Researcher: This site asks a binder to cover exposed hydrophobic side chains while accommodating the charged residues beside them. The target is an SsgA family sporulation and cell division regulator from Streptomyces, and the binder is an 83-residue miniprotein.

Target: MALTTVERELVCQLVLEDGRSVAVPTRLVYRTDDPYAVRVAFHTDSDTPVEWCFARDLLIEGVFQPTGQGDVRIWPGKTPRTMGFVYLLLAVPGEHALLQVPALALSAWTERTLRVVPAGSESSPSGD

Starting binder: MIEELKYAFENGTDNEFEEVYYEIFFIVIIELLSEVSKEKGRELSGKEIQRLRKKQWKKFKKVLEKLLELRKEYIEKGIIPKN

Predicted complex (target, then binder):
């Protein structure tokens, strides 16, 4: 079928080593012409957003239990103070970025992508 | 969450309403996974989680479809605003 894009804007918290956090405007993008991947664009102080692309399966599982591969680790908060967040750990050369992502917004957006392209149907035509 | 769903039904766009509905689904799934994990005495595998989520989604999808039909009727009748 036609290309469909599923987008969501939200605010992540970049967690600093001293325990402070910085709000980072963030855009989630899923494209049906690249159905295995999700894109996350972080809008920092620079003019160009920092974009990451990784397997959608990491979000599908990572909102429920720890998962990851390579440069991306995802796990849900498990304490009363953290249960509203999903943690996203991104490895960059020489350092790491740890972000708290609003769990309900991320999970709802992930489910919207699954409504459009179900897991296990990424290589199959939608509507079969 | 029910109050938020009612607010979004009456005042939100289709996307806003569906988002709240999916948030409720996530909460229900978290509770279900916790209950099943306790019954089994262990953590669930990714395959088990996905199987339970897909099964629960079948129930939620039927309700979502009915709610979207009802919302469309209410908008057409002027009971709630068009957005």
């Amino acid at each position: 079928m036609a290309l469909t894009t599923v987008e969501r804007e939200l605010v992540c918290q970049l967690v600093l080593e001293d325990g402070r956090s910085v709000a980072v405007p963030t855009r989630l993008v899923y494209r049906t012409d690249d159905p295995y991947a999700v894109r996350v664009a972080f809008h920092t102080d620079s003019d160009t957003p920092v974009e990451w692309c990784f397997a959608r399966d990491l979000l599908i599982e990572g909102v429920f239990q720890p998962t990851g591969q390579g440069d991306v680790r995802i796990w849900p908060g498990k304490t009363p103070r953290t249960m509203g967040f999903v943690y996203l750990l991104l490895a960059v050369p020489g350092e790491h970025a740890l972000l708290q992502v609003p769990a309900l917004a991320l999970s709802a957006w992930t489910e919207r992508t699954l409504r459009v392209v179900p897991a296990g149907s990424e290589s199959s035509p939608s509507g079969d | 969450m029910i109050e938020e769903l009612k607010y979004a039904f009456e005042n939100g766009t289709d996307n806003e309403f569906e988002e709240v509905y999916y948030e409720i689904f996530f909460i229900v799934i978290i509770e279900l996974l916790s209950e099943v994990s306790k019954e089994k005495g262990r953590e669930l595998s990714g395959k088990e989680i996905q199987r339970l989520r897909k099964k629960q989604w079948k129930k939620f999808k039927k309700v979502l479809e009915k709610l979207l039909e009802l919302r469309k009727e209410y908008i057409e009748k002027g009971i709630i605003p068009k957005n």

How do they meet?

Modeller: Both the structures and the binding changes are computed predictions, not laboratory measurements. The binder's second helix lies across target Phe64, Leu104 and Ala108, with glutamates reaching target Arg8 and Arg115. Its third helix adds contacts around target Phe64 and Glu111. Each variant edits the best binder so far, called the template.

Researcher: Is Phe26 to Ile predicted to compromise binding relative to the template?

Modeller: Yes, it compromises it. Binder Phe26 rests against target Val63, Phe64, Leu104 and Ser107. The variant cannot be placed reliably, but the smaller, branched isoleucine probably covers less of that largely hydrophobic patch.

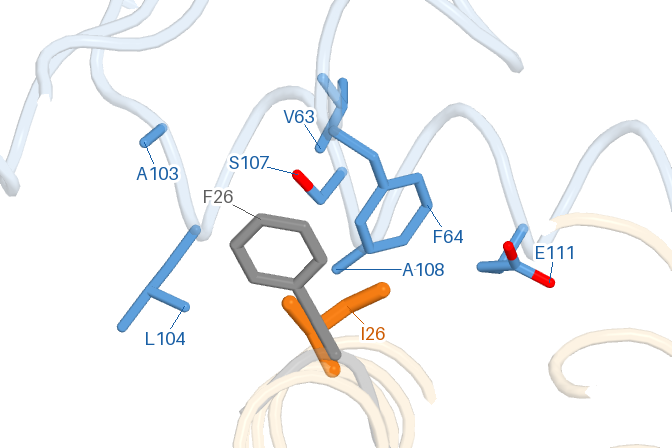
Phe26 to Ile, with the old side chain gray, the new one orange, and target residues including Val63, Phe64 and Leu104 blue. In every panel, a dashed line is a polar contact in that particular model; the text follows the consensus of the predictions, so the two can differ.

Researcher: With Glu19 to Gln and Glu23 to Ile together, is the modelled binding tighter or looser?

Modeller: Looser. Binder Glu19 forms a salt bridge with target Arg8, and binder Glu23 touches target Leu104. Removing two negative charges near an arginine may be the cost, though the variant's arrangement is uncertain and the edits cannot be separated.

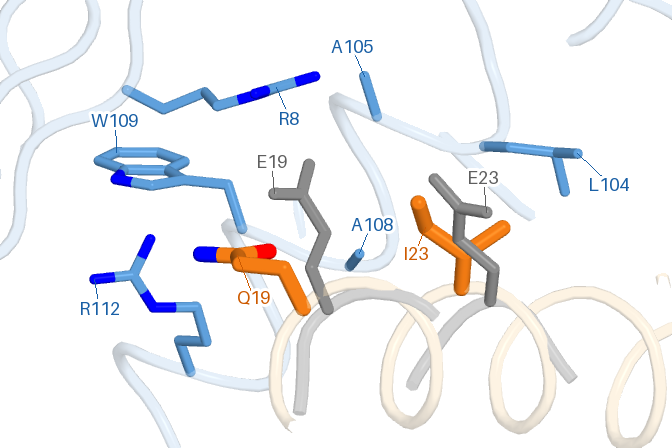
Glu19 to Gln and Glu23 to Ile, overlaid on the template's pose near target Arg8 and Leu104.

Researcher: Which direction does predicted binding move with Tyr22 to Leu?

Modeller: Sharply upward, and this becomes the template. Both side chains contact target Ala108, Glu111 and Arg112, but compact leucine may let the helices settle better. Binder Glu19 gains a salt bridge to target Arg112, while binder Trp57 and Leu64 now reach target Arg115.

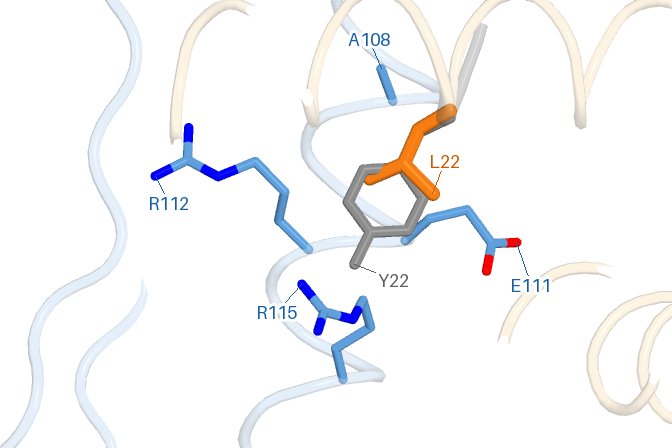
Tyr22 to Leu beside target Ala108, Glu111 and Arg112.

Researcher: Give me a call on Phe25 to Tyr with Ile49 to Leu: keep, cut, or indifferent?

Modeller: Cut; predicted binding worsens greatly. Binder Phe25 lies against target Glu111, and binder Ile49 sits by target Phe64. An added hydroxyl and a shifted branch look conservative, yet no dependable complex emerges to show which is responsible.

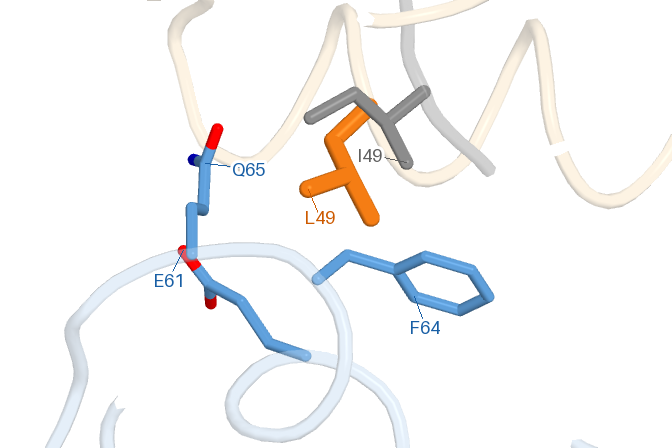
Ile49 to Leu near target Glu61, Phe64 and Gln65.

Researcher: Does Gln50 to Arg compromise computed binding?

Modeller: Yes. Gln50, on the binder's third helix, hydrogen-bonds to the backbone of target Ile60. Arginine only grazes target Asp57 and Glu61, and binder Glu19 loses its bridge to target Arg112. Nearby opposite charges apparently do not replace a well-placed hydrogen bond.

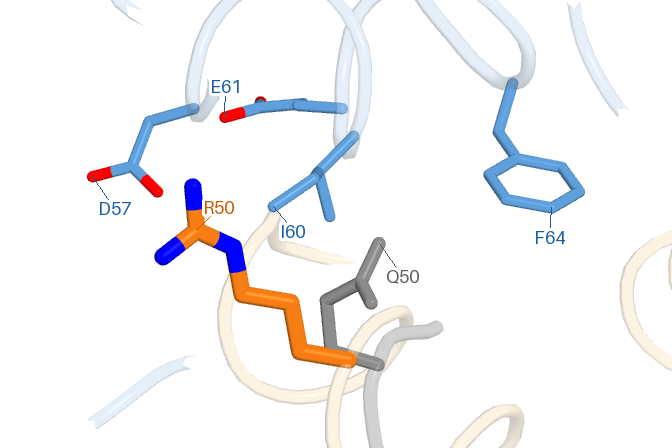
Gln50 to Arg near target Asp57, Ile60 and Glu61.

Researcher: Is the Arg53 to Tyr variant expected to be a tighter or a looser binder?

Modeller: Much looser. Binder Arg53 both lies against target Phe64 and pairs with target Glu111. The variant has no trustworthy placement, but tyrosine cannot supply that positive charge, which plausibly contributes.

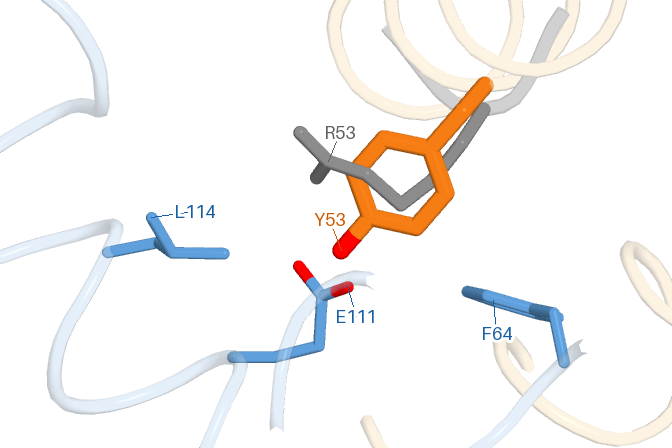
Arg53 to Tyr, overlaid on the template's pose near target Phe64, Glu111 and Leu114.

Researcher: Which way does modelled binding move with Trp57 to Ala?

Modeller: Upward, so the template takes Ala57. The tryptophan leans on target Arg115, whereas alanine hardly reaches target Glu111. Elsewhere, binder Glu23 gains a salt bridge with target Arg8. Removing the bulky ring may allow a better overall fit, even at the price of a contact.

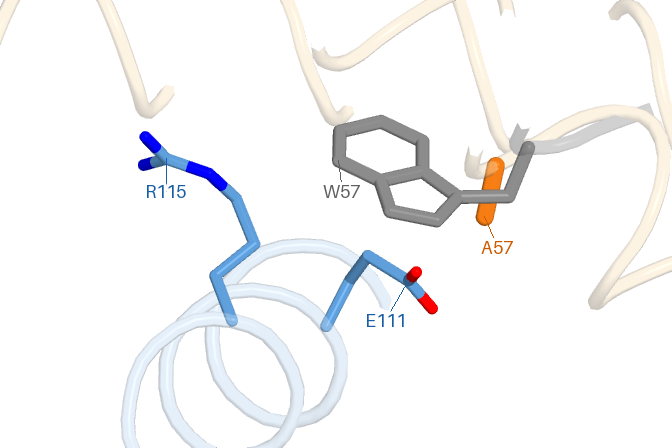
Trp57 to Ala near target Glu111 and Arg115.

Researcher: Keep, cut, or indifferent on Leu64 to Pro?

Modeller: Cut; predicted binding falls steeply. Binder position 64 loses most of its contact with target Arg115. Binder Glu18 also leaves target Arg112, and the bridge from binder Glu23 to target Arg8 breaks. Proline lacks a backbone amide hydrogen and probably disturbs the third helix.

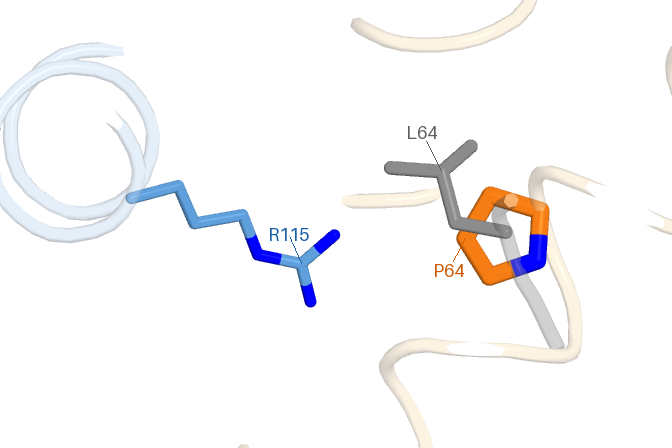
Leu64 to Pro beside target Arg115.

Researcher: Does Glu23 to Tyr compromise predicted binding?

Modeller: Yes, it does. Tyrosine keeps contact with target Leu104 and adds Ala108, but gives up the bridge to Arg8. Binder Glu18 and Glu19 also lose contacts with target Arg112, and Glu19 no longer nestles against target Arg8. The large ring may unsettle this whole charged cluster.

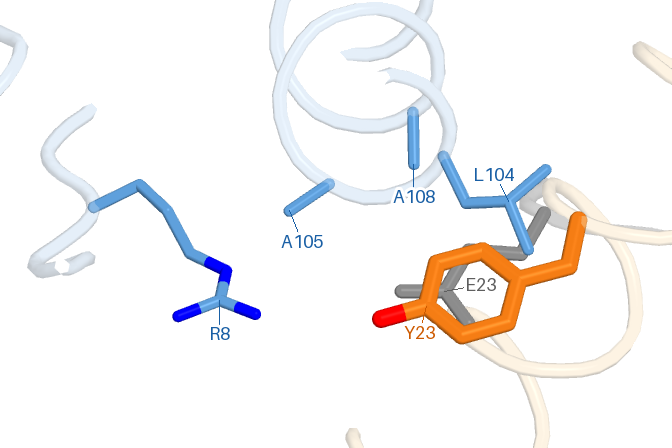
Glu23 to Tyr near target Arg8, Leu104 and Ala108.

Researcher: Is computed binding tighter or looser with Ile30 to Leu and Glu65 to Asp?

Modeller: Tighter, and both edits enter the template. Binder Leu30 touches target Phe64 as isoleucine does. Binder Asp65 forms a salt bridge with target Arg115, which the longer glutamate only brushes. That bridge is a tempting explanation, but either edit could supply the gain.

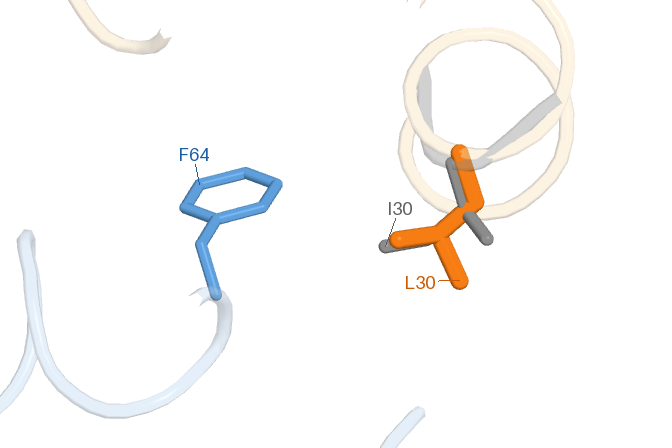
Ile30 to Leu beside target Phe64.

Researcher: In which direction does Lys61 to Asn move predicted binding?

Modeller: Upward, and Asn61 is carried forward. Lysine scarcely meets target Arg115, whereas asparagine rests against it and forms a hydrogen bond. Binder Leu22 now reaches that arginine too. A neutral hydrogen-bond acceptor likely suits it better than another positive charge.

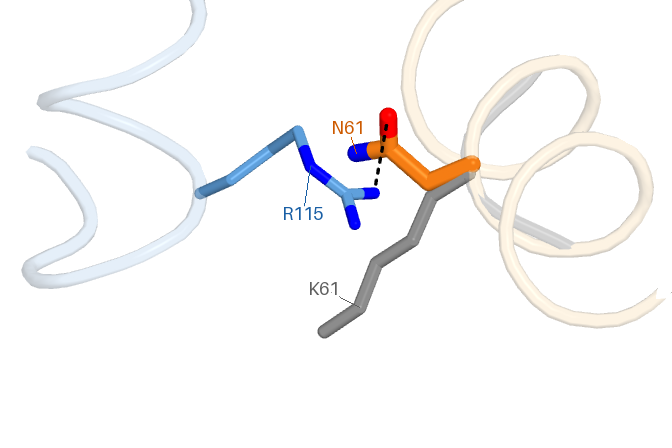
Lys61 to Asn beside target Arg115.

Researcher: What is your call on Phe25 to Tyr alone: keep, cut, or indifferent?

Modeller: Cut; modelled binding worsens. Either ring contacts target Glu111, and the backbone of binder Gly46 even gains a hydrogen bond to target Gln65. The contacts do not explain the decline.

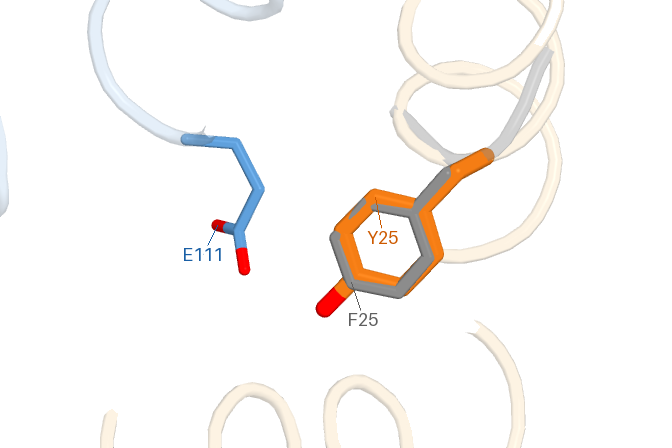
Phe25 to Tyr beside target Glu111.

Researcher: Are Leu22 to Lys and Ile49 to Lys together expected to compromise binding?

Modeller: Yes, severely. Binder Leu22 sits among target Ala108, Glu111, Arg112 and Arg115, while binder Ile49 covers target Phe64. The variant's position is unresolved. Positive charge could be unwelcome beside the arginines, against the aromatic ring, or in both places.

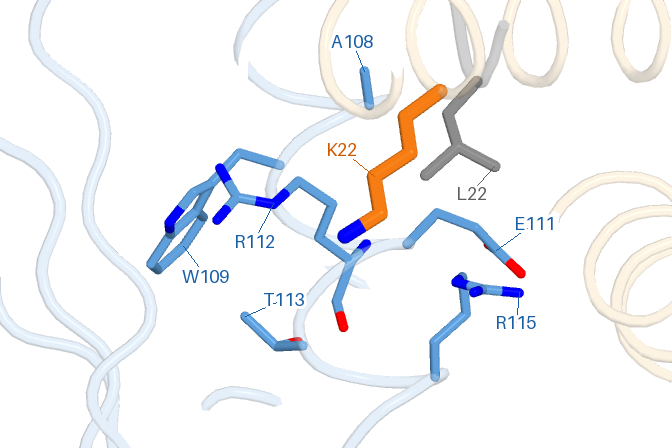
Leu22 to Lys, overlaid on the template's pose near target Ala108, Glu111, Arg112 and Arg115.

Researcher: Is the Glu19 to Val variant predicted to be tighter or looser than the template?

Modeller: Looser. Binder Glu19 bridges target Arg8 and Arg112, and the short, uncharged valine makes only glancing contact with them. Binder Glu23 also loses its bridge to target Arg8. This suggests that position 19 benefits from a carboxylate.

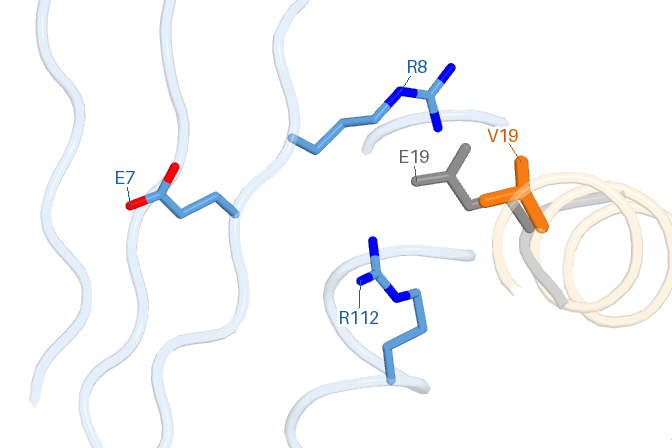
Glu19 to Val near target Glu7, Arg8 and Arg112.

Researcher: Where does computed binding move with Glu23 to Met?

Modeller: Nowhere; it stays about flat, and the template keeps Glu23. Methionine lies against target Leu104 and Ala105 without the bridge to Arg8, and binder Glu19 loses its bridge to target Arg112. Flexible hydrophobic packing may compensate, so losing the charge seems insufficient to explain the tyrosine result here.

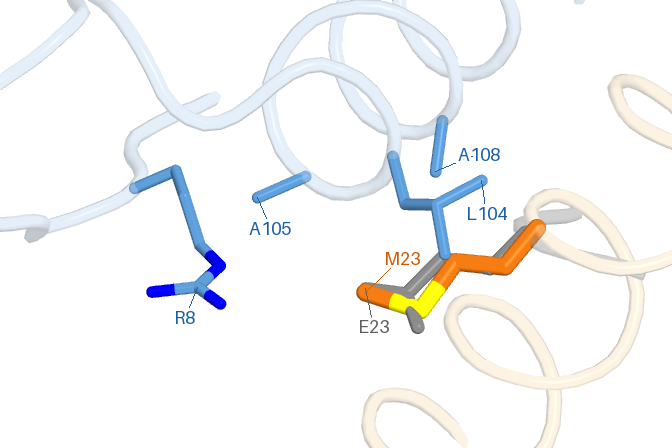
Glu23 to Met near target Arg8, Leu104 and Ala105.

Researcher: Give me a call on Leu22 to Asn: keep, cut, or indifferent?

Modeller: Cut; predicted binding weakens. Asparagine retains target Ala108 and Glu111 but no longer packs against Arg112 or Arg115. Binder Glu18 loses its bridge to target Arg112, and binder Asn61 its hydrogen bond to target Arg115. Leucine's nonpolar surface may help position both arginines for their polar partners.

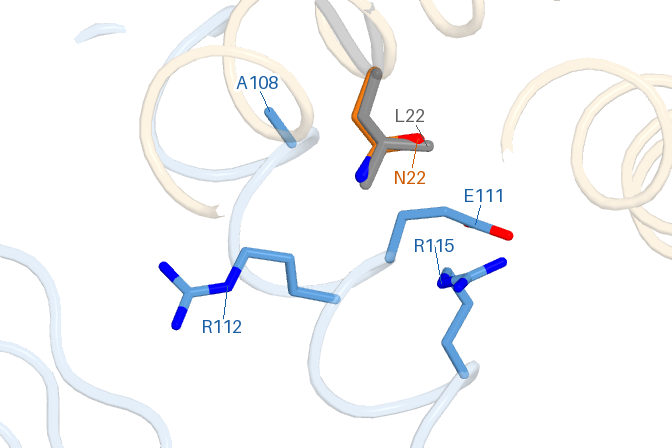
Leu22 to Asn near target Ala108, Glu111, Arg112 and Arg115.

Researcher: Which design ranks best overall?

Modeller: The one carrying Tyr22 to Leu, Ile30 to Leu, Trp57 to Ala, Lys61 to Asn and Glu65 to Asp. Its predicted binding is far better than the starting binder's, and its interface is modelled with confidence.

Final binder: MIEELKYAFENGTDNEFEEVYLEIFFIVILELLSEVSKEKGRELSGKEIQRLRKKQAKKFNKVLDKLLELRKEYIEKGIIPKN

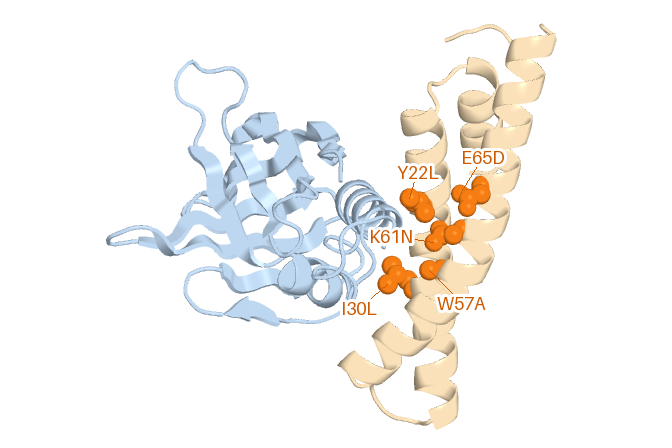
The final complex, with the target pale blue, the binder pale orange, and side chains that differ from the start as orange spheres.

Researcher: What does this target want from a binder?

Modeller: The predictions favor a hydrophobic center, with binder Phe26 spanning target Phe64 and Leu104. Binder Ile29, Leu30, Leu33 and Ile49 surround that target phenylalanine, and binder Ile27 meets the leucine, though their individual contributions are untested. Alongside, they favor binder Gln50 for the target backbone, and binder Phe25 and Arg53 against target Glu111.

Around the target's arginines, they favor a compact nonpolar Leu22 on the binder, an acidic Glu19 and a neutral, hydrogen-bonding Asn61, with Glu18 and Asp65 adding salt bridges. Binder position 23 accepts glutamate or methionine. The things to avoid on the binder are tyrosine at 22, 23, 25 or 53, a bulky tryptophan at 57, arginine at 50, lysines together at 22 and 49, and proline in the helix at 64.